# Designing a minibinder against an MmcQ/YjbR family protein

The target is an MmcQ/YjbR family DNA-binding protein from Bacteroidota.

Target sequence: MNIEEFREYCLSIKGSEEQFSLQTKKILVFKVVSKVFAYLLIEPEDSIFKAYLKCDPERSVELRESYHGINPDKFVTLMWNWITLESDVPDELIKELIQHSADEVIKKLPKKKQEEYRLL

Starting binder: QPPLSEEEEVEALLRVMNKDPERYLKVILRDPQLARDLRKAKTFRDFIRKNSDDLVVVVKGVIIAQ

Modelled complex:
């Protein structure tokens, strides 16, 4: 999966919006209901595009052991991983992880916000 | 190498933001959702805990910015 395909799939999530980070145009952020579920480093110094997705800690460990293209975020390592685009990570897994991250964000919203999302 | 716990992530974010609290506060207040949550939070730690995912992006953006 290349950078444009990653972006397109993120935008296909119901209610998703993209914006640049407020501090830099080097980070493209994807949100549902004003909450981040993914972000993309679009001007990498090493010319390697990285996508950042949230996954639970136990699954994150398994994914990092299974794929060279899945690594912990060096700034904060809780649930965020970076995925090296155009690597050994299957497209279908990336799509699953995108959808899962968005679903986790929605599930954590107050019930009123969840209902508003459902009606979209 | 296990990932940080939720509380360890909150502590890491707090440490990073405390190195330049004025700069991080400016970015937080420009985001209407984060500004609203900051006003409602009982403590700054509670604010971070609720908004940790968004604050990871804030921190990353500040570090990368020119």
């Amino acid at each position: 999966m290349n950078i444009e395909e990653f972006r397109e799939y993120c935008l296909s999530i119901k209610g998703s919006e993209e914006q640049f980070s407020l501090q830099t145009k080097k980070i493209l952020v994807f949100k549902v209901v004003s909450k981040v579920f993914a972000y993309l480093l679009i001007e990498p110094e090493d010319s390697i595009f990285k996508a950042y997705l949230k996954c639970d800690p136990e699954r994150s460990v398994e994914l990092r052991e299974s794929y060279h293209g899945i690594n912990p975020d060096k700034f904060v390592t809780l649930m965020w991983n970076w995925i090296t685009l155009e690597s050994d990570v299957p497209d279908e897994l990336i799509k699953e992880l995108i959808q899962h991250s968005a679903d986790e964000v929605i599930k954590k919203l107050p019930k009123k916000k969840q209902e508003e999302y459902r009606l979209l | 190498q296990p990932p940080l716990s939720e509380e360890e992530e909150v502590e890491a974010l707090l440490r990073v933001m405390n190195k330049d609290p004025e700069r991080y506060l400016k970015v937080i207040l420009r985001d209407p959702q984060l500004a609203r949550d900051l006003r409602k939070a009982k403590t700054f730690r509670d604010f971070i805990r609720k908004n940790s995912d968004d604050l990871v992006v804030v921190v990353k953006g500040v570090i990368i910015a020119q």

Every structure and every effect on binding described here is a computed prediction, not a measurement.

## 1. Candidate V57Y

Mutation V57Y. Predicted outcome: loss of affinity. In the starting design, V57 on the binder's fourth helix rests against the target's V36 and Y39. With tyrosine there, no reliable bound structure emerges, perhaps because the ring is too large for the space. The starting design remains the current lead.

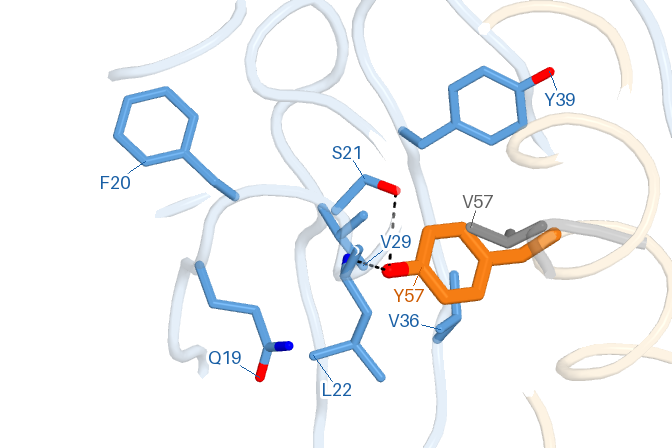
V57Y near target V36 and Y39, with the old side chain in gray, the new one in orange and target residues in blue. These views use one predicted model apiece and draw its polar contacts as dashes; the discussion ignores those that don't recur across predictions.

## 2. Candidate D31S

The D31S variant, modelled with the target, is seemingly a weaker binder. D31, in a binder loop, forms a salt bridge with the target's K31. Serine is shorter and uncharged, and the binder's placement becomes uncertain, suggesting that the charge pair helps position it. Aspartate stays.

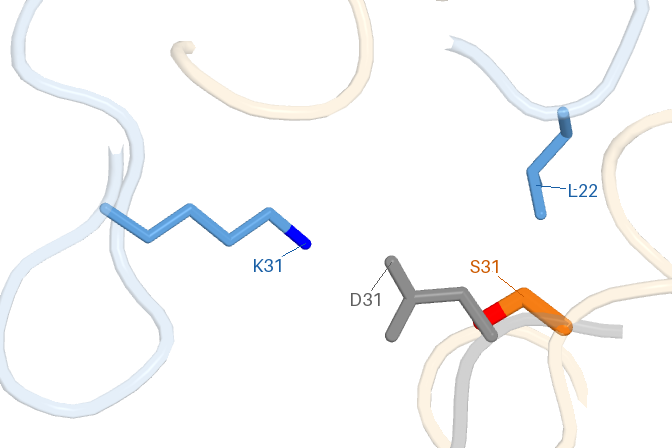
D31S beside target L22 and K31.

## 3. Candidate E9Q

If E9Q is made, the binder is predicted to bind the target better. E9, on the binder's first helix, lies against target V76 and L78, whereas Q9 only grazes T77. Elsewhere, binder R30 gains a hydrogen bond to the backbone of target L22. Removing a charge from beside hydrophobic side chains may help, since it lowers the cost of shedding water. E9Q joins the current lead.

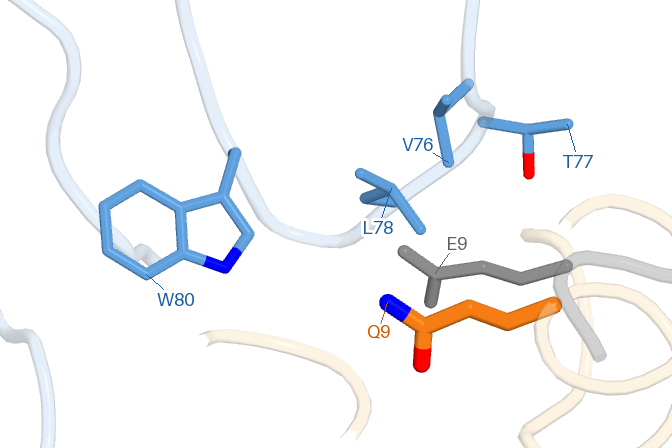
E9Q near target V76, T77 and L78.

## 4. Candidate D54H

All told, the D54H variant is expected to bind much more weakly. D54, on the binder's fourth helix, makes a salt bridge with target K35, touches V36 and hydrogen-bonds to its backbone. Histidine has no negative charge to offer the lysine, which may explain why no dependable complex is found. The mutation is dropped.

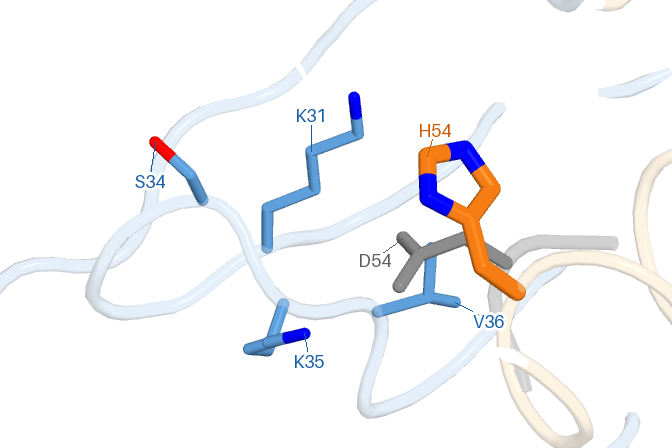
D54H beside target K35 and V36.

## 5. Candidate Q9M

Consider Q9M, which worsens predicted binding sharply. The binder's glutamine brushes target T77, while methionine settles against V76. That hydrophobic pairing looks reasonable, so the contacts do not explain the loss. It does suggest that being uncharged is not enough at this position. Glutamine stays.

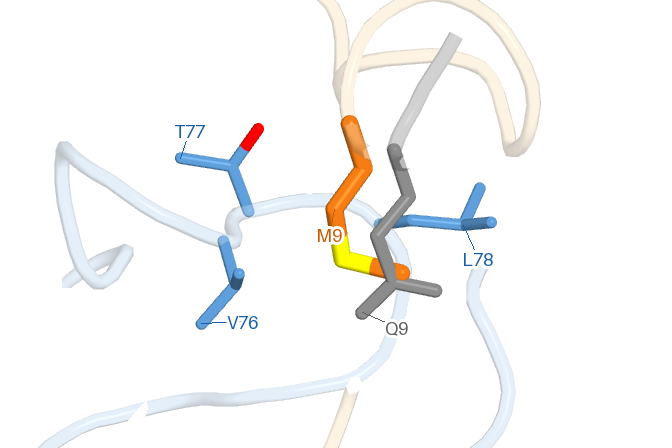
Q9M near target V76 and T77.

## 6. Candidate L13F

Mutation L13F. Predicted outcome: loss of affinity. L13, on the binder's first helix, has no consistent contact with the target. Phenylalanine reaches target F75 and V76, and binder V56 now meets target Y39. These additions leave the decline unexplained, though the ring might disturb the binder's own packing. The current lead keeps leucine.

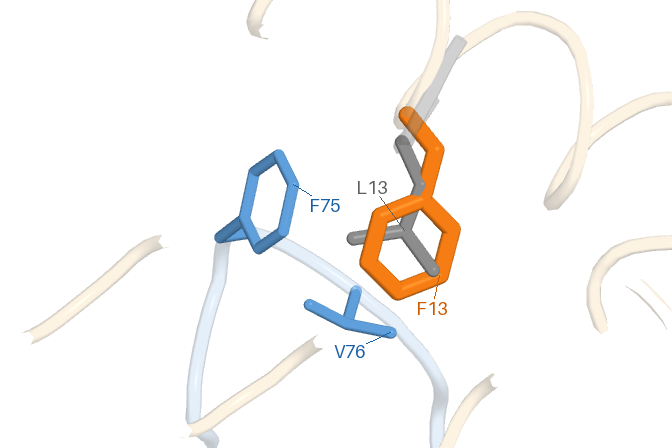
L13F beside target F75 and V76.

## 7. Candidate D54E

Modelled in complex with the target, the D54E variant is seemingly a stronger binder. Glutamate preserves the salt bridge to target K35 and both the packing and backbone hydrogen bond at V36. It also lies against K35 itself. Binder N51 loses its hydrogen bond to K35, while the backbone of binder V58 gains one to target Q23.

Unlike histidine, glutamate retains the negative charge, and its extra methylene may improve the fit along the lysine. The current lead now carries E9Q and D54E.

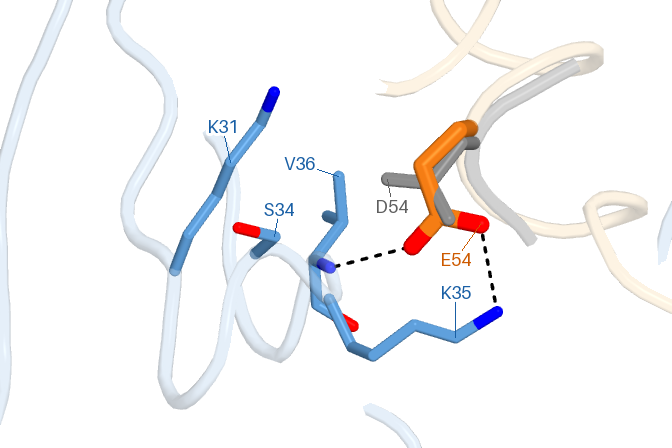
D54E beside target K35 and V36.

## 8. Candidate V57L

If V57L is made, the binder is expected to bind far worse. Leucine keeps valine's contacts with target V36 and Y39 and extends to V29. Binder I64 picks up target T24, but the hydrogen bond from binder V58 to target Q23 disappears. Together with the tyrosine result, this suggests a snug site where extra bulk displaces the helix. Valine stays.

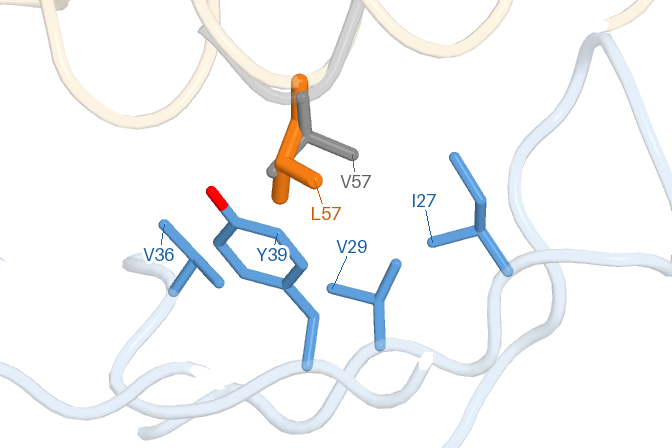
V57L among target V29, V36 and Y39.

## 9. Candidate N51Y

All told, the N51Y variant binds more weakly in the prediction. At this position on the binder's fourth helix, asparagine and tyrosine both only skim target K35. Farther away, binder Q33 leaves target S34, and binder V58 loses its hydrogen bond to target Q23. The ring apparently adds little locally and may shift the binder. It is not kept.

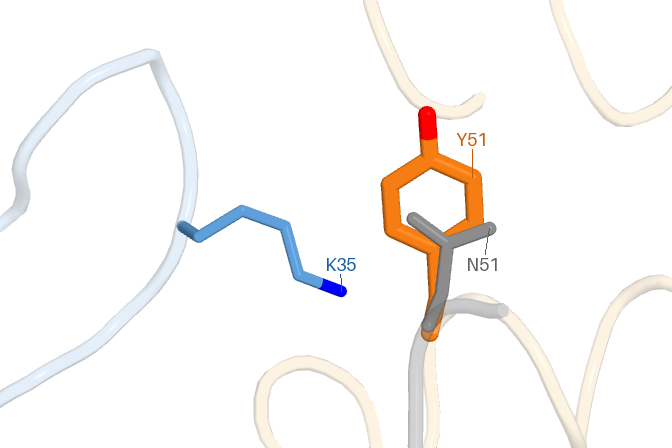
N51Y near target K35.

## 10. Candidate K60A

Consider K60A, which tends to worsen modelled binding. K60, on the binder's fourth helix, lies along target Y39 and Y52 and forms a salt bridge with D73. Alanine touches Y39 and F75 but cannot pair with the acid. Packing rearranges elsewhere, with gains and losses, and the salt bridge between binder D31 and target K31 also breaks. Losing these charge pairs plausibly outweighs the new packing. Lysine stays.

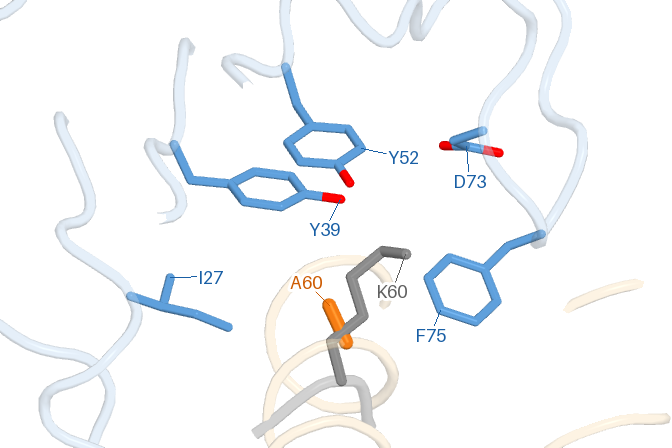
K60A among target Y39, Y52, D73 and F75.

## 11. Candidate K60I

Mutation K60I. Predicted outcome: a large loss of affinity. Isoleucine restores some of the hydrocarbon that alanine lacks, yet no trustworthy binding arrangement results. Lysine probably suits this site because it offers both a flexible chain for the target's tyrosines and a positive tip for its D73. The current lead is unchanged.

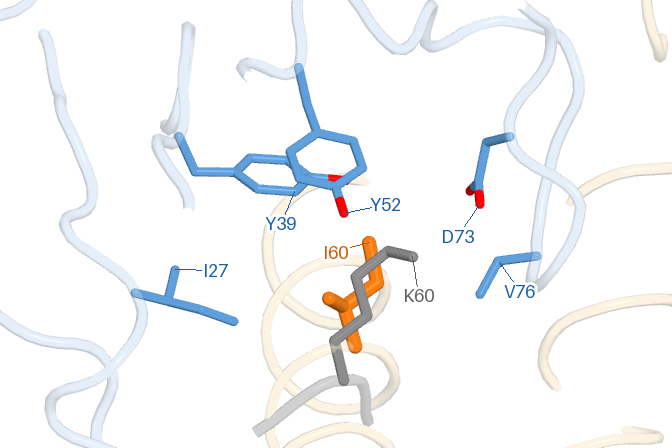
K60I near target Y39, Y52 and D73.

## 12. Candidate I64K

The I64K variant, modelled with the target, appears to be a much weaker binder. I64, late in the binder's fourth helix, rests on target K26 and I27. Lysine touches the same residues, while binder V58 loses its hydrogen bond to target Q23. A positive charge beside K26, and poorer hydrophobic cover for I27, could account for the drop. Isoleucine stays.

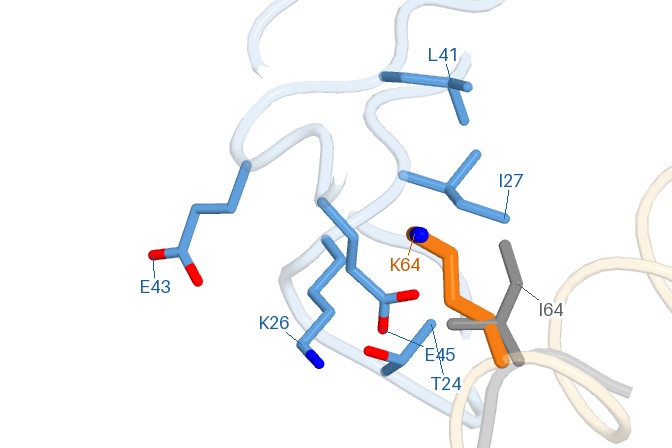
I64K beside target K26 and I27.

## 13. Candidate P3K

If P3K is made, predicted binding becomes much worse. P3, in the binder's N-terminal loop, sits against target L78. Lysine finds no lasting partner, and neighbouring binder L4 loses touch with target F75. Proline restricts backbone motion, so it may hold this loop against the hydrophobic surface. The mutation is discarded.

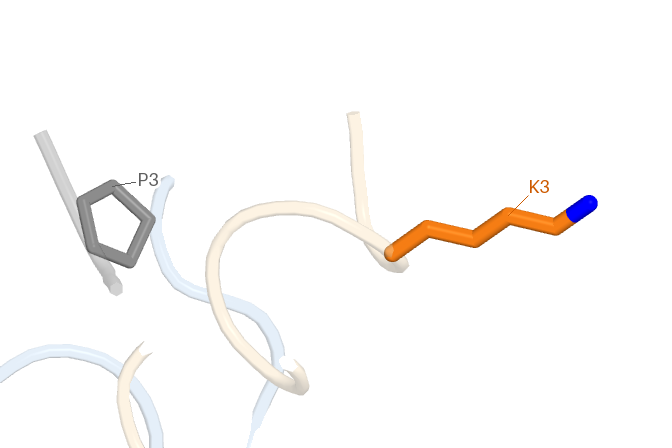
P3K with the old binder superimposed on the new pose and no target residue close enough to draw.

## 14. Candidate V27A

All told, the V27A variant is predicted to bind more strongly. V27, on the binder's second helix, makes only glancing contact with target L22 and Q23, whereas alanine nestles against Q23. Binder I64 also gains target T24. The smaller side chain may allow a closer approach, and alanine generally favors helices.

The hydrogen bond between binder V58 and target Q23 is lost here too, so its absence alone is unlikely to explain the earlier declines. V27A joins the current lead.

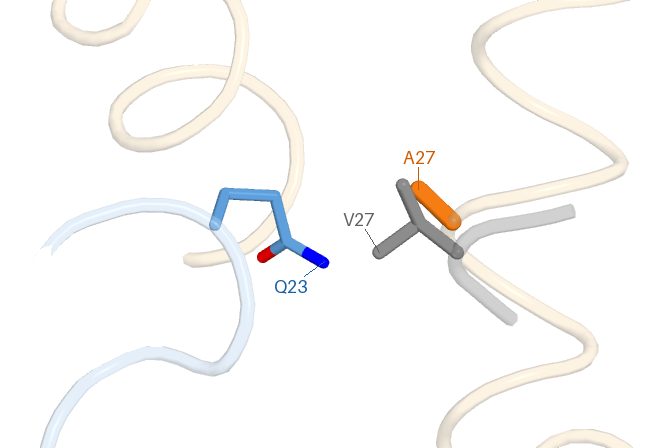
V27A beside target Q23.

## 15. Candidate V56F

Consider V56F, which greatly worsens computed binding. V56, on the binder's fourth helix, contacts target F75, and phenylalanine adds V76. Binder P3, K60 and I63 also gain contacts, with target P57, I27 and F75 respectively. Nothing in these gains accounts for the result, although the large ring may strain the fit. Valine stays.

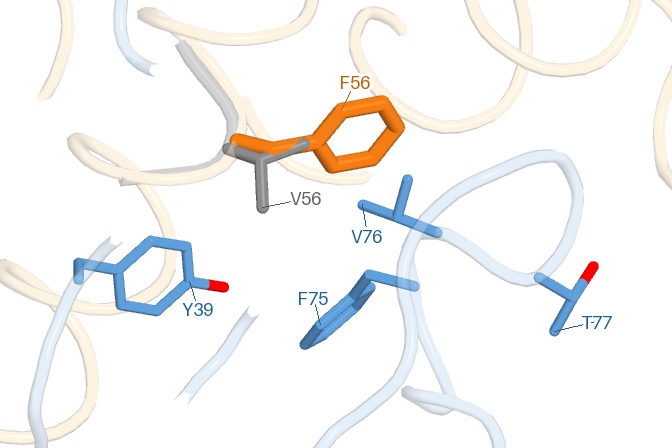
V56F near target F75 and V76.

## 16. Candidate V57S

Mutation V57S. Predicted outcome: a large loss of affinity. Small, polar serine replaces the valine that covers target V36 and Y39, and the binder no longer has a well-defined placement. Since tyrosine and leucine also fare worse, this position seems to need both hydrophobicity and roughly valine's shape. The current lead stands.

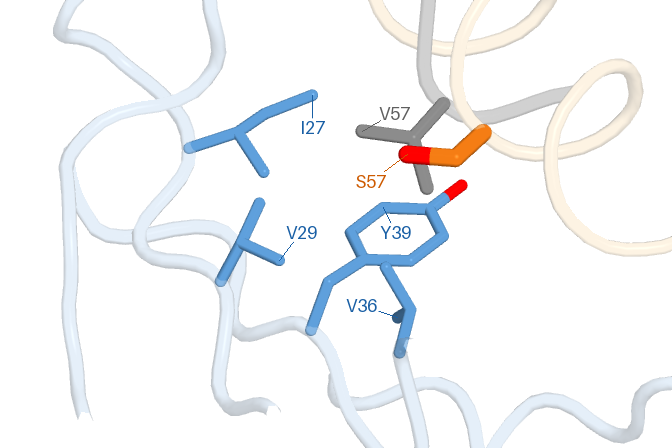
V57S near target V36 and Y39.

## The final design

The best design combines E9Q, V27A and D54E. Its interface is modelled with confidence, and its predicted binding is far better than that of the starting design.

Final binder: QPPLSEEEQVEALLRVMNKDPERYLKAILRDPQLARDLRKAKTFRDFIRKNSDELVVVVKGVIIAQ

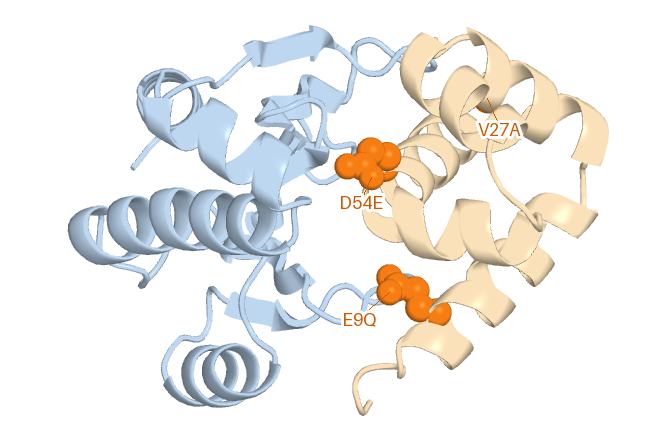
The final complex, with the target in pale blue, the binder in pale orange and the side chains that differ from the start as orange spheres.

## What this target wants from a binder

The predictions favor an interface carried mainly by the binder's fourth helix. Its hydrophobic positions do best with their original side chains: V57 against target V36 and Y39, V56 against F75, and I64 against T24, K26 and I27.

Around them, the predictions favor complementary charges. Binder position 54 needs an acid for target K35, preferably glutamate. Binder K60 pairs with target D73, and binder D31 with target K31. Binder D53 also meets target K54 and W80, though no candidate tests its importance.

Beyond that helix, the preferred binder residues are neutral, polar glutamine at 9 beside target V76 and T77, small alanine at 27 beside target Q23, and proline at 3.

The changes to avoid are removing those paired charges, putting lysine at binder position 3 or 64, making 57 polar, and adding bulk at 13, 51, 56 or 57. Several candidates touch more of the target yet are predicted to bind less well, so fit and charge matching appear to matter more than added contact.